The nanobody covered a largely acidic surface of a bacterial HTH arsR-type domain-containing protein, formed by a helix near the C-terminus, the loops on either side of it and part of an earlier helix. All structures and binding outcomes described here were computed, not measured.

Target sequence: MKEFLRVMKALSDPTRVKILKILERRSMCVCELQTALGSAQSTTSKHLKILEDAGLAASHKDGLWVNYTLADGRQSAYAASILGNLRHWLNDEGEIGDLLEDIERIDRYEILNKN

Starting nanobody: QVQLVESGGALVQPGGSLRLSCAASGFIFGIITVRWYRQAPGKEREWVAAITARSSRITYEDSVKGRFTISRDDARNTVYLQMNSLKPEDTAVYYCAAREVPERIPIGQRPPPYHWGQGTQVTVSS

Predicted complex (target, then binder):
């Protein structure tokens, strides 16, 4: 019961659903994710922690960067099932389309030019 | 100054058709994404359709698929929503919303905000 509810509670937030849809397309660092979502780093990191604890997302270090990806589903059968189905859901949502377009224009190595 | 002006709202009988227009000014039209929303009395504003800037992706809310068609006319800086087989449930104020999608979004910069029009009333009634 507890593992199932952890996965379901992790999905009960629009921002966390958006994070998962983004990570279906590519791995992202926190800075790239917060840029796409328009949110503070602390808020973005909290969402990622919740997703990680639920077995929906995973992180690894690559030099100075912490990269996030979808989890591989080994930690939870419930998370594996959700990730498999989520690939087919919400793809027609306008807000998801906006995010998926935006992430093609965001790169951790493109430094902000001051205006 | 950016502006969006909707037009074409009218009273129409069930089963009828309307074409709404969203005229855009002050935008670089070739890079704008446009979405249509509607709001019925006492209800929250809901998304209806979108046409994206560069991918030409067109998406629709499920209840309007097959009945509504979004299109763009770059020469007139206008986006259209063709609404066919109208139902009383389609009665609402229809809004267009648009943003420019730049080639690059630097780390730490927010994605561009949406600008909204004033809305046009569509009423489907006998």
């Amino acid at each position: 019961m507890k593992e199932f509810l952890r996965v379901m509670k992790a999905l009960s937030d629009p921002t966390r659903v958006k994070i998962l849809k983004i990570l279906e397309r590519r791995s992202m660092c926190v800075c790239e994710l917060q840029t796409a979502l328009g949110s503070a780093q602390s808020t973005t990191s909290k969402h990622l922690k919740i997703l990680e604890d639920a077995g929906l997302a995973a992180s690894h270090k690559d030099g100075l960067w912490v990269n996030y990806t979808l989890a591989d589903g080994r930690q939870s059968a419930y998370a594996a099932s959700i990730l498999g189905n989520l690939r087919h859901w919400l793809n027609d949502e306008g807000e998801i389309g906006d995010l998926l377009e935006d992430i093609e224009r965001i790169d951790r190595y493109e430094i902000l030019n001051k205006n | 100054q950016v502006q969006l002006v909707e037009s074409g709202g009218a009273l129409v009988q069930p089963g009828g058709s309307l074409r709404l227009s969203c005229a855009a000014s002050g935008f670089i039209f070739g890079i704008i994404t446009v979405r249509w929303y509607r709001q019925a009395p006492g209800k929250e504003r809901e998304w209806v359709a979108a046409i994206t800037a560069r991918s030409s992706r067109i998406t629709y809310e499920d209840s309007v698929k097959g009945r509504f068609t979004i299109s763009r006319d770059d020469a007139r800086n206008t986006v259209y929503l063709q609404m066919n087989s109208l139902k009383p449930e389609d009665t609402a104020v229809y809004y267009c919303a648009a943003r420019e999608v730049p080639e690059r979004i630097p780390i730490g910069q927010r994605p561009p905000p949406y600008h909204w029009g004033q809305g046009t009333q569509v009423t489907v009634s006998s």

Numbering is sequential along each chain and follows no antibody scheme. In the starting model, binder Arg35, Arg99 and Tyr114 converged on target Asp98, while the middle of CDR3 ran along the target's C-terminal loop and reached across to its Cys31, Glu32 and Thr35. Each variant was made from, and compared with, the baseline, meaning the best design up to that point.

## Variant 1: position 99

Changing binder Arg99 to Ile sharply reduced predicted binding. This CDR3 arginine had rested against target Asp98 and formed salt bridges with Asp98 and Asp102. The variant could not be placed reliably, so its contacts were unknown, but a short hydrocarbon side chain would presumably leave those carboxylates without a compensating charge.

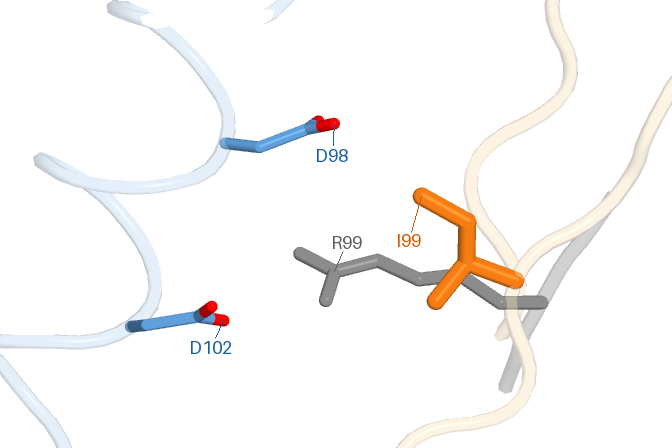
Arg99 to Ile is overlaid on the earlier pose, with the old side chain in gray, the new one in orange and target Asp98 and Asp102 in blue. Here and below, any dashes link polar atoms that lie close in one sampled model; some don't hold up in repeat predictions, and the text doesn't count them.

## Variant 2: positions 103 and 108

A variant combining Glu103 to Asp and Gly108 to Ser in CDR3 scored below the baseline. Binder Glu103 had only grazed target Arg105, whereas the Gly108 backbone had hydrogen-bonded to target Thr35. No dependable pose emerged. Glycine may permit a close approach or backbone turn that serine resists, although the substitutions were not tested separately.

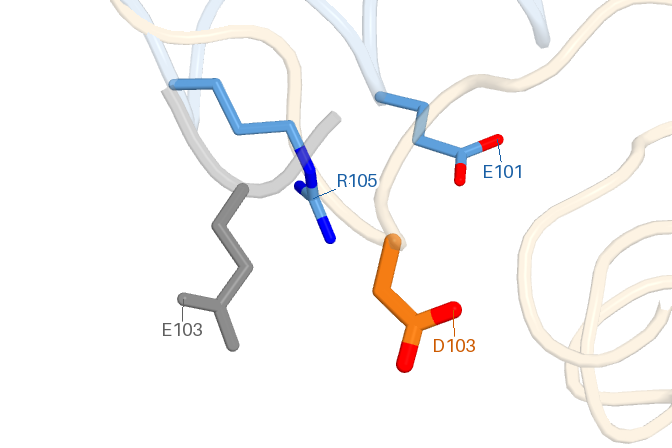
Glu103 to Asp is superimposed on the earlier pose beside target Glu101 and Arg105.

## Variant 3: position 107

Predicted binding was essentially unchanged by Ile107 to Leu in CDR3, and the starting design remained the baseline. Leucine kept the packing against target Cys31, Glu32 and Arg108, gave up that against Asp107, and added main-chain hydrogen bonds with Glu110 and Leu112. The gains and losses may have roughly cancelled.

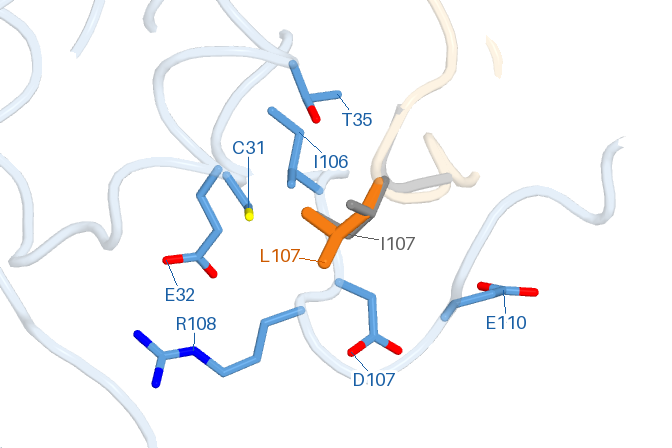
Ile107 to Leu is shown among target residues including Cys31, Glu32, Asp107, Arg108 and Glu110.

## Variant 4: positions 54, 107 and 113

Arg54 to Tyr in CDR2, together with Ile107 to Leu and Pro113 to Glu in CDR3, improved predicted binding, and all three entered the baseline. Binder Arg54 had sat close to the like charge of target Arg105, whereas tyrosine packed against that residue. Binder Leu107 repeated its contacts from variant 3, and position 113 made no lasting contact before or after. Exchanging repulsion for aromatic packing is the most appealing explanation, since the leucine alone had been neutral, but the tyrosine's contribution was not isolated.

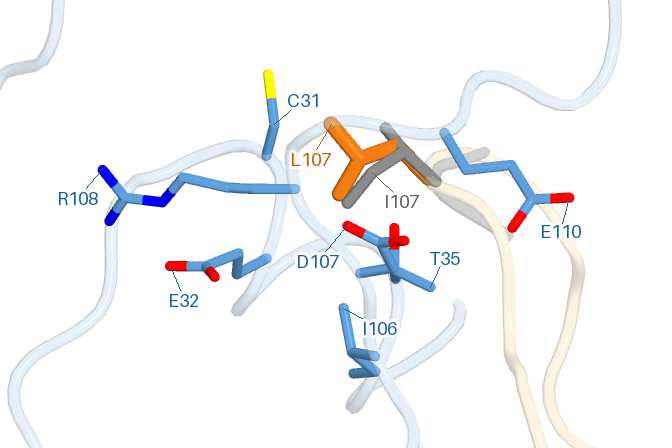
Ile107 to Leu is shown in this variant with target residues including Cys31, Glu32, Arg108 and Glu110.

## Variant 5: position 112

The calculation favored Pro112 to Ser in CDR3, and the serine was carried forward. Neither residue engaged the target consistently, so the contacts did not explain the gain. Releasing proline's backbone constraint may have helped the neighboring loop settle.

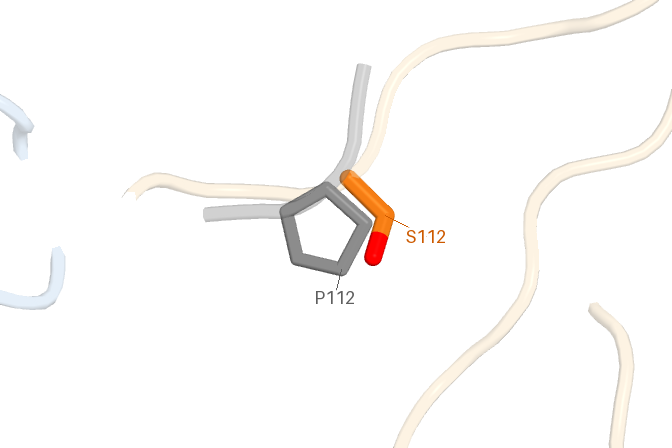
Pro112 to Ser is shown with no target residue near enough to draw.

## Variant 6: positions 30 and 103

With Gly30 to Ser in CDR1 and Glu103 to Pro in CDR3, predicted affinity increased, and this pair joined the baseline. Binder position 30 still had no persistent contact, and proline brushed target Arg105 as lightly as glutamate had. The visible difference lay elsewhere, in new packing of binder Thr33 against target Glu101. Removing a negative charge near an acidic surface could have helped, but so could an indirect effect of the serine on CDR1.

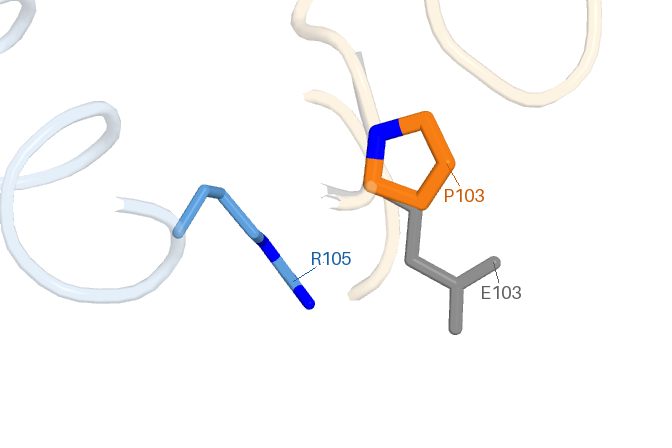
Glu103 to Pro is shown next to target Arg105.

## Variant 7: positions 33, 99 and 114

The combination of Thr33 to Lys in CDR1 with Arg99 to Tyr and Tyr114 to Arg in CDR3 was computed to be strongly unfavorable. In the baseline, binder Thr33 and Tyr114 hydrogen-bonded to target Glu101 and Asp98 respectively, while binder Arg99 formed salt bridges with target Asp98, Glu101 and Asp102. The variant gave no trustworthy pose despite its added positive charge, suggesting that this acidic helix needs precisely placed partners.

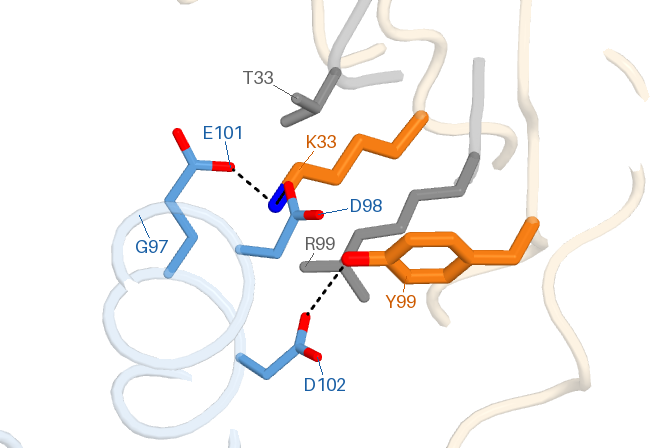
Arg99 to Tyr and Thr33 to Lys are shown with target Gly97, Asp98, Glu101 and Asp102.

## Variant 8: positions 30, 103 and 105

Reverting binder Ser30 to Gly and Pro103 to Glu, while changing Ile105 to Leu in CDR3, gave a variant that scored far below the baseline. Isoleucine had packed against target Asp102, Arg105 and Ile106, pairing its backbone with those of Arg105 and Asp107. Leucine touched target Thr35 instead of Asp102 and lost the Asp107 hydrogen bond. Binder Thr33 and Pro111 also stopped packing against target Glu101 and Gly38, respectively. Because the reversions undid an earlier gain, this variant alone could not establish the leucine's cost.

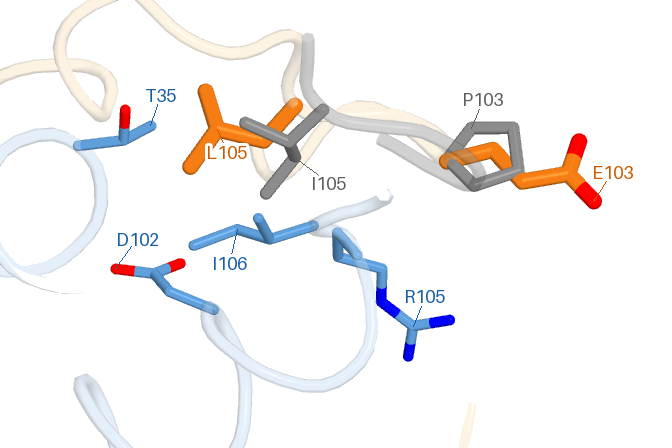
Ile105 to Leu and Pro103 to Glu are shown with target Thr35, Asp102, Arg105 and Ile106.

## Variant 9: position 105

On its own, binder Ile105 to Leu greatly decreased predicted affinity. Leucine retained the packing with target Asp102, Arg105 and Ile106 and added Thr35, yet the main-chain bond to Asp107 again disappeared, as did the contact between binder Pro111 and target Gly38. Moving the side-chain branch one carbon outward probably shifted the loop enough to disturb its backbone pairing, and touching more of the target did not compensate.

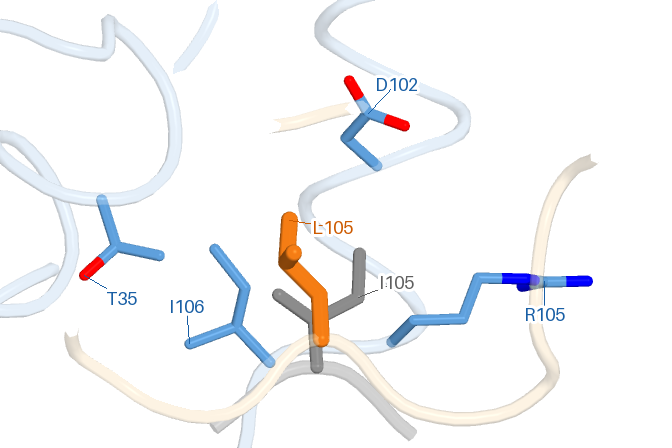
Ile105 to Leu is shown amid target Thr35, Asp102, Arg105 and Ile106.

## Variant 10: positions 52, 54 and 57

Three CDR2 substitutions, Thr52 to Val, Tyr54 to Gln and Arg57 to Lys, together reduced predicted binding. Valine lay against target Glu101 as threonine had, but glutamine scarcely reached target Arg105, where tyrosine had packed. Binder position 57 had no stable contact in either form, and binder Thr33 lost its packing on Glu101. Loss of the aromatic ring is a plausible cause, though removing a hydroxyl beside a carboxylate may also have mattered.

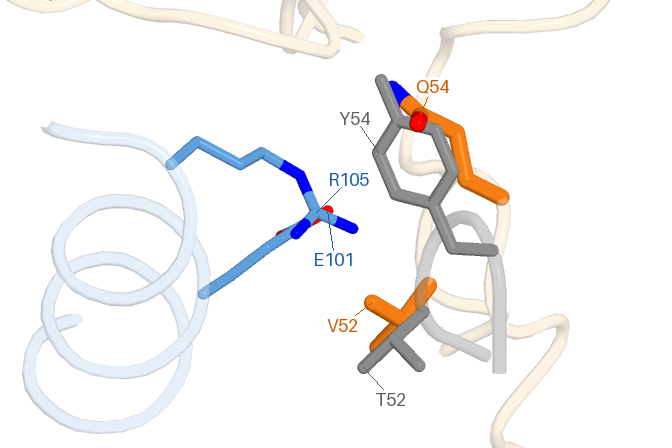
Thr52 to Val and Tyr54 to Gln are shown with target Glu101 and Arg105.

## Variant 11: positions 33, 57 and 111

Thr33 to Arg, Arg57 to Thr and Pro111 to His, one in each CDR, were heavily disfavored by the calculation. The new arginine formed salt bridges with target Asp98, Glu101 and Asp102, and histidine packed against target Asp102 where proline had met Gly38. Binder position 57 remained unengaged. Binder Tyr54 gained contacts with target Glu101, but binder Arg35 lost its hold on target Gly94, and framework Trp47 moved from target Asp92 to Gly94. The contacts gave no clear reason for so large a drop. Possibly Arg33 crowded acids already served by binder Arg99 and displaced the neighboring interface.

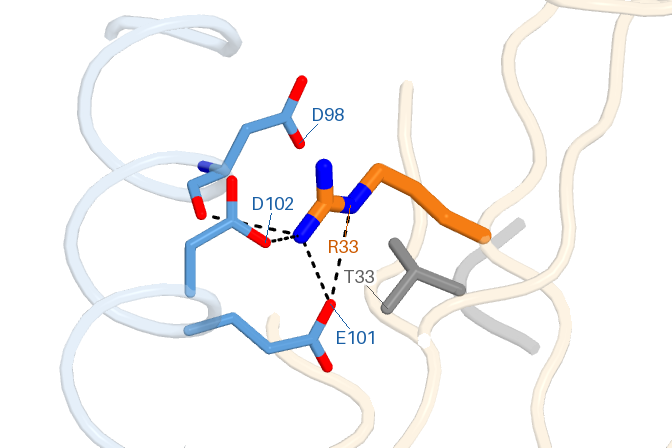
Thr33 to Arg is shown with target Asp98, Glu101 and Asp102.

## Variant 12: position 103

Pro103 to Lys in CDR3 scored about level with the baseline, which kept its proline. Both residues made only glancing contact with target Arg105. This tolerance suggests that any contribution of position 103 in variant 6 came more from losing glutamate than from proline's rigidity.

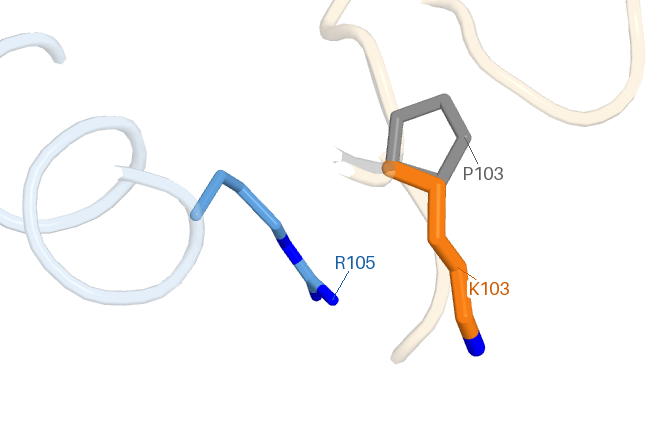
Pro103 to Lys is shown beside target Arg105.

## Variant 13: positions 104 and 108

When Arg104 to Asp was paired with Gly108 to Val in CDR3, predicted affinity decreased steeply. In the baseline, the arginine formed a salt bridge with target Asp107, and the glycine backbone bonded to target Thr35. The variant's pose was too uncertain to read. Aspartate would be expected to repel the acidic loop, and valine might not fit where glycine had, so either could have been responsible.

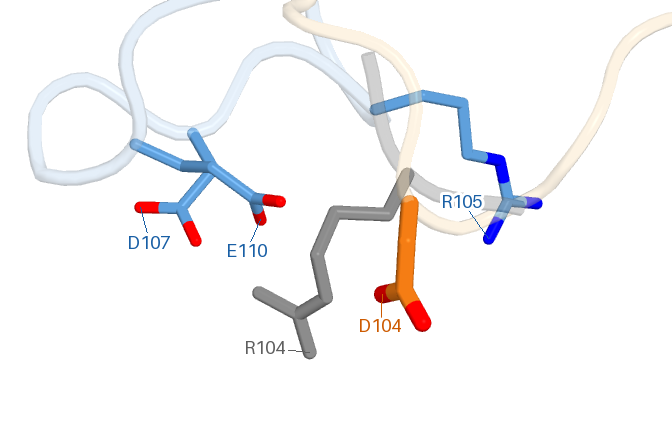
Arg104 to Asp is overlaid on the earlier pose near target Arg105, Asp107 and Glu110.

## Variant 14: position 114

Tyr114 to Gly, late in CDR3, was computed to be highly unfavorable. The tyrosine had both leaned on target Asp98 and hydrogen-bonded to it, and without it no convincing pose was found. Glycine removes the ring and hydroxyl while loosening the backbone, any of which could have contributed.

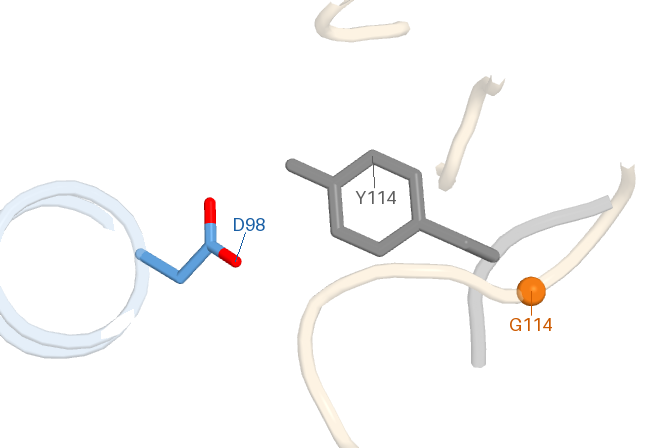
Tyr114 to Gly is superimposed on the earlier pose beside target Asp98.

## Variant 15: position 105

Shortening binder Ile105 to Val reduced predicted binding. Valine preserved the main-chain bonds with target Arg105 and Asp107 and the packing against Arg105 and Ile106, but no longer reached Asp102. Binder Thr33 also lost its packing on target Glu101. The penalty was smaller than with leucine, consistent with beta-branching supporting the backbone pairing and isoleucine's extra carbon completing the fit.

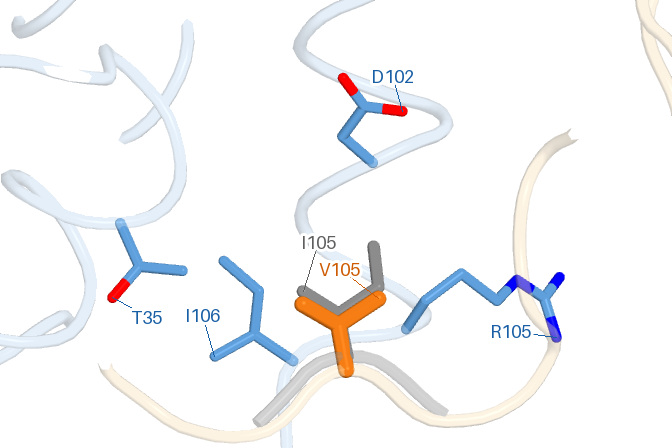
Ile105 to Val is shown with target Thr35, Asp102, Arg105 and Ile106.

## The resulting design and the target's preferences

The best design overall was variant 6, which had a confidently modelled interface and far better predicted binding than the start. It carried Gly30 to Ser, Arg54 to Tyr, Glu103 to Pro, Ile107 to Leu, Pro112 to Ser and Pro113 to Glu.

Final nanobody: QVQLVESGGALVQPGGSLRLSCAASGFIFSIITVRWYRQAPGKEREWVAAITAYSSRITYEDSVKGRFTISRDDARNTVYLQMNSLKPEDTAVYYCAAREVPPRIPLGQRPSEYHWGQGTQVTVSS

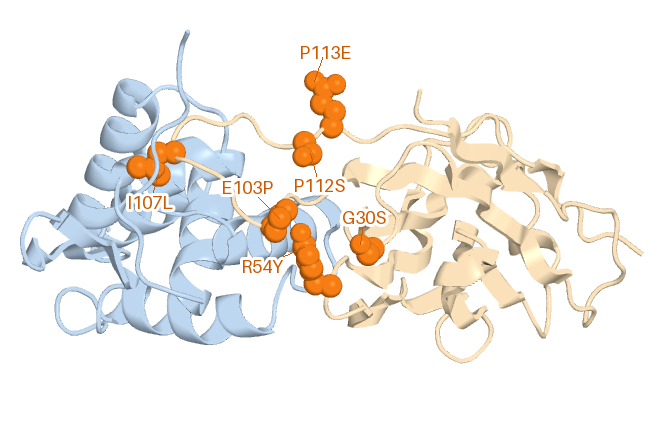
The whole final complex is shown with the target in pale blue, the binder in pale orange and the side chains that differ from the start as orange spheres.

Against the target's acidic helix at Asp98, Glu101 and Asp102, the predictions favored a binder with arginine at 99 and tyrosine at 114, each supported by a single substitution, alongside Arg35 and a small polar residue at 33. Along the target's C-terminal loop they favored backbone pairing by CDR3, with isoleucine at binder position 105 and either leucine or isoleucine at 107. Away from the contacts, serine was preferred to proline at binder position 112.

Combined substitutions pointed less firmly to an aromatic residue at binder position 54 against target Arg105, a positive charge at 104 facing target Asp107, and glycine at 108 beside target Thr35. The calculations argued against stripping the acidic helix of its partners or reshaping binder Ile105 and, more tentatively, against opposing like charges or crowding extra basic side chains onto acids that were already paired.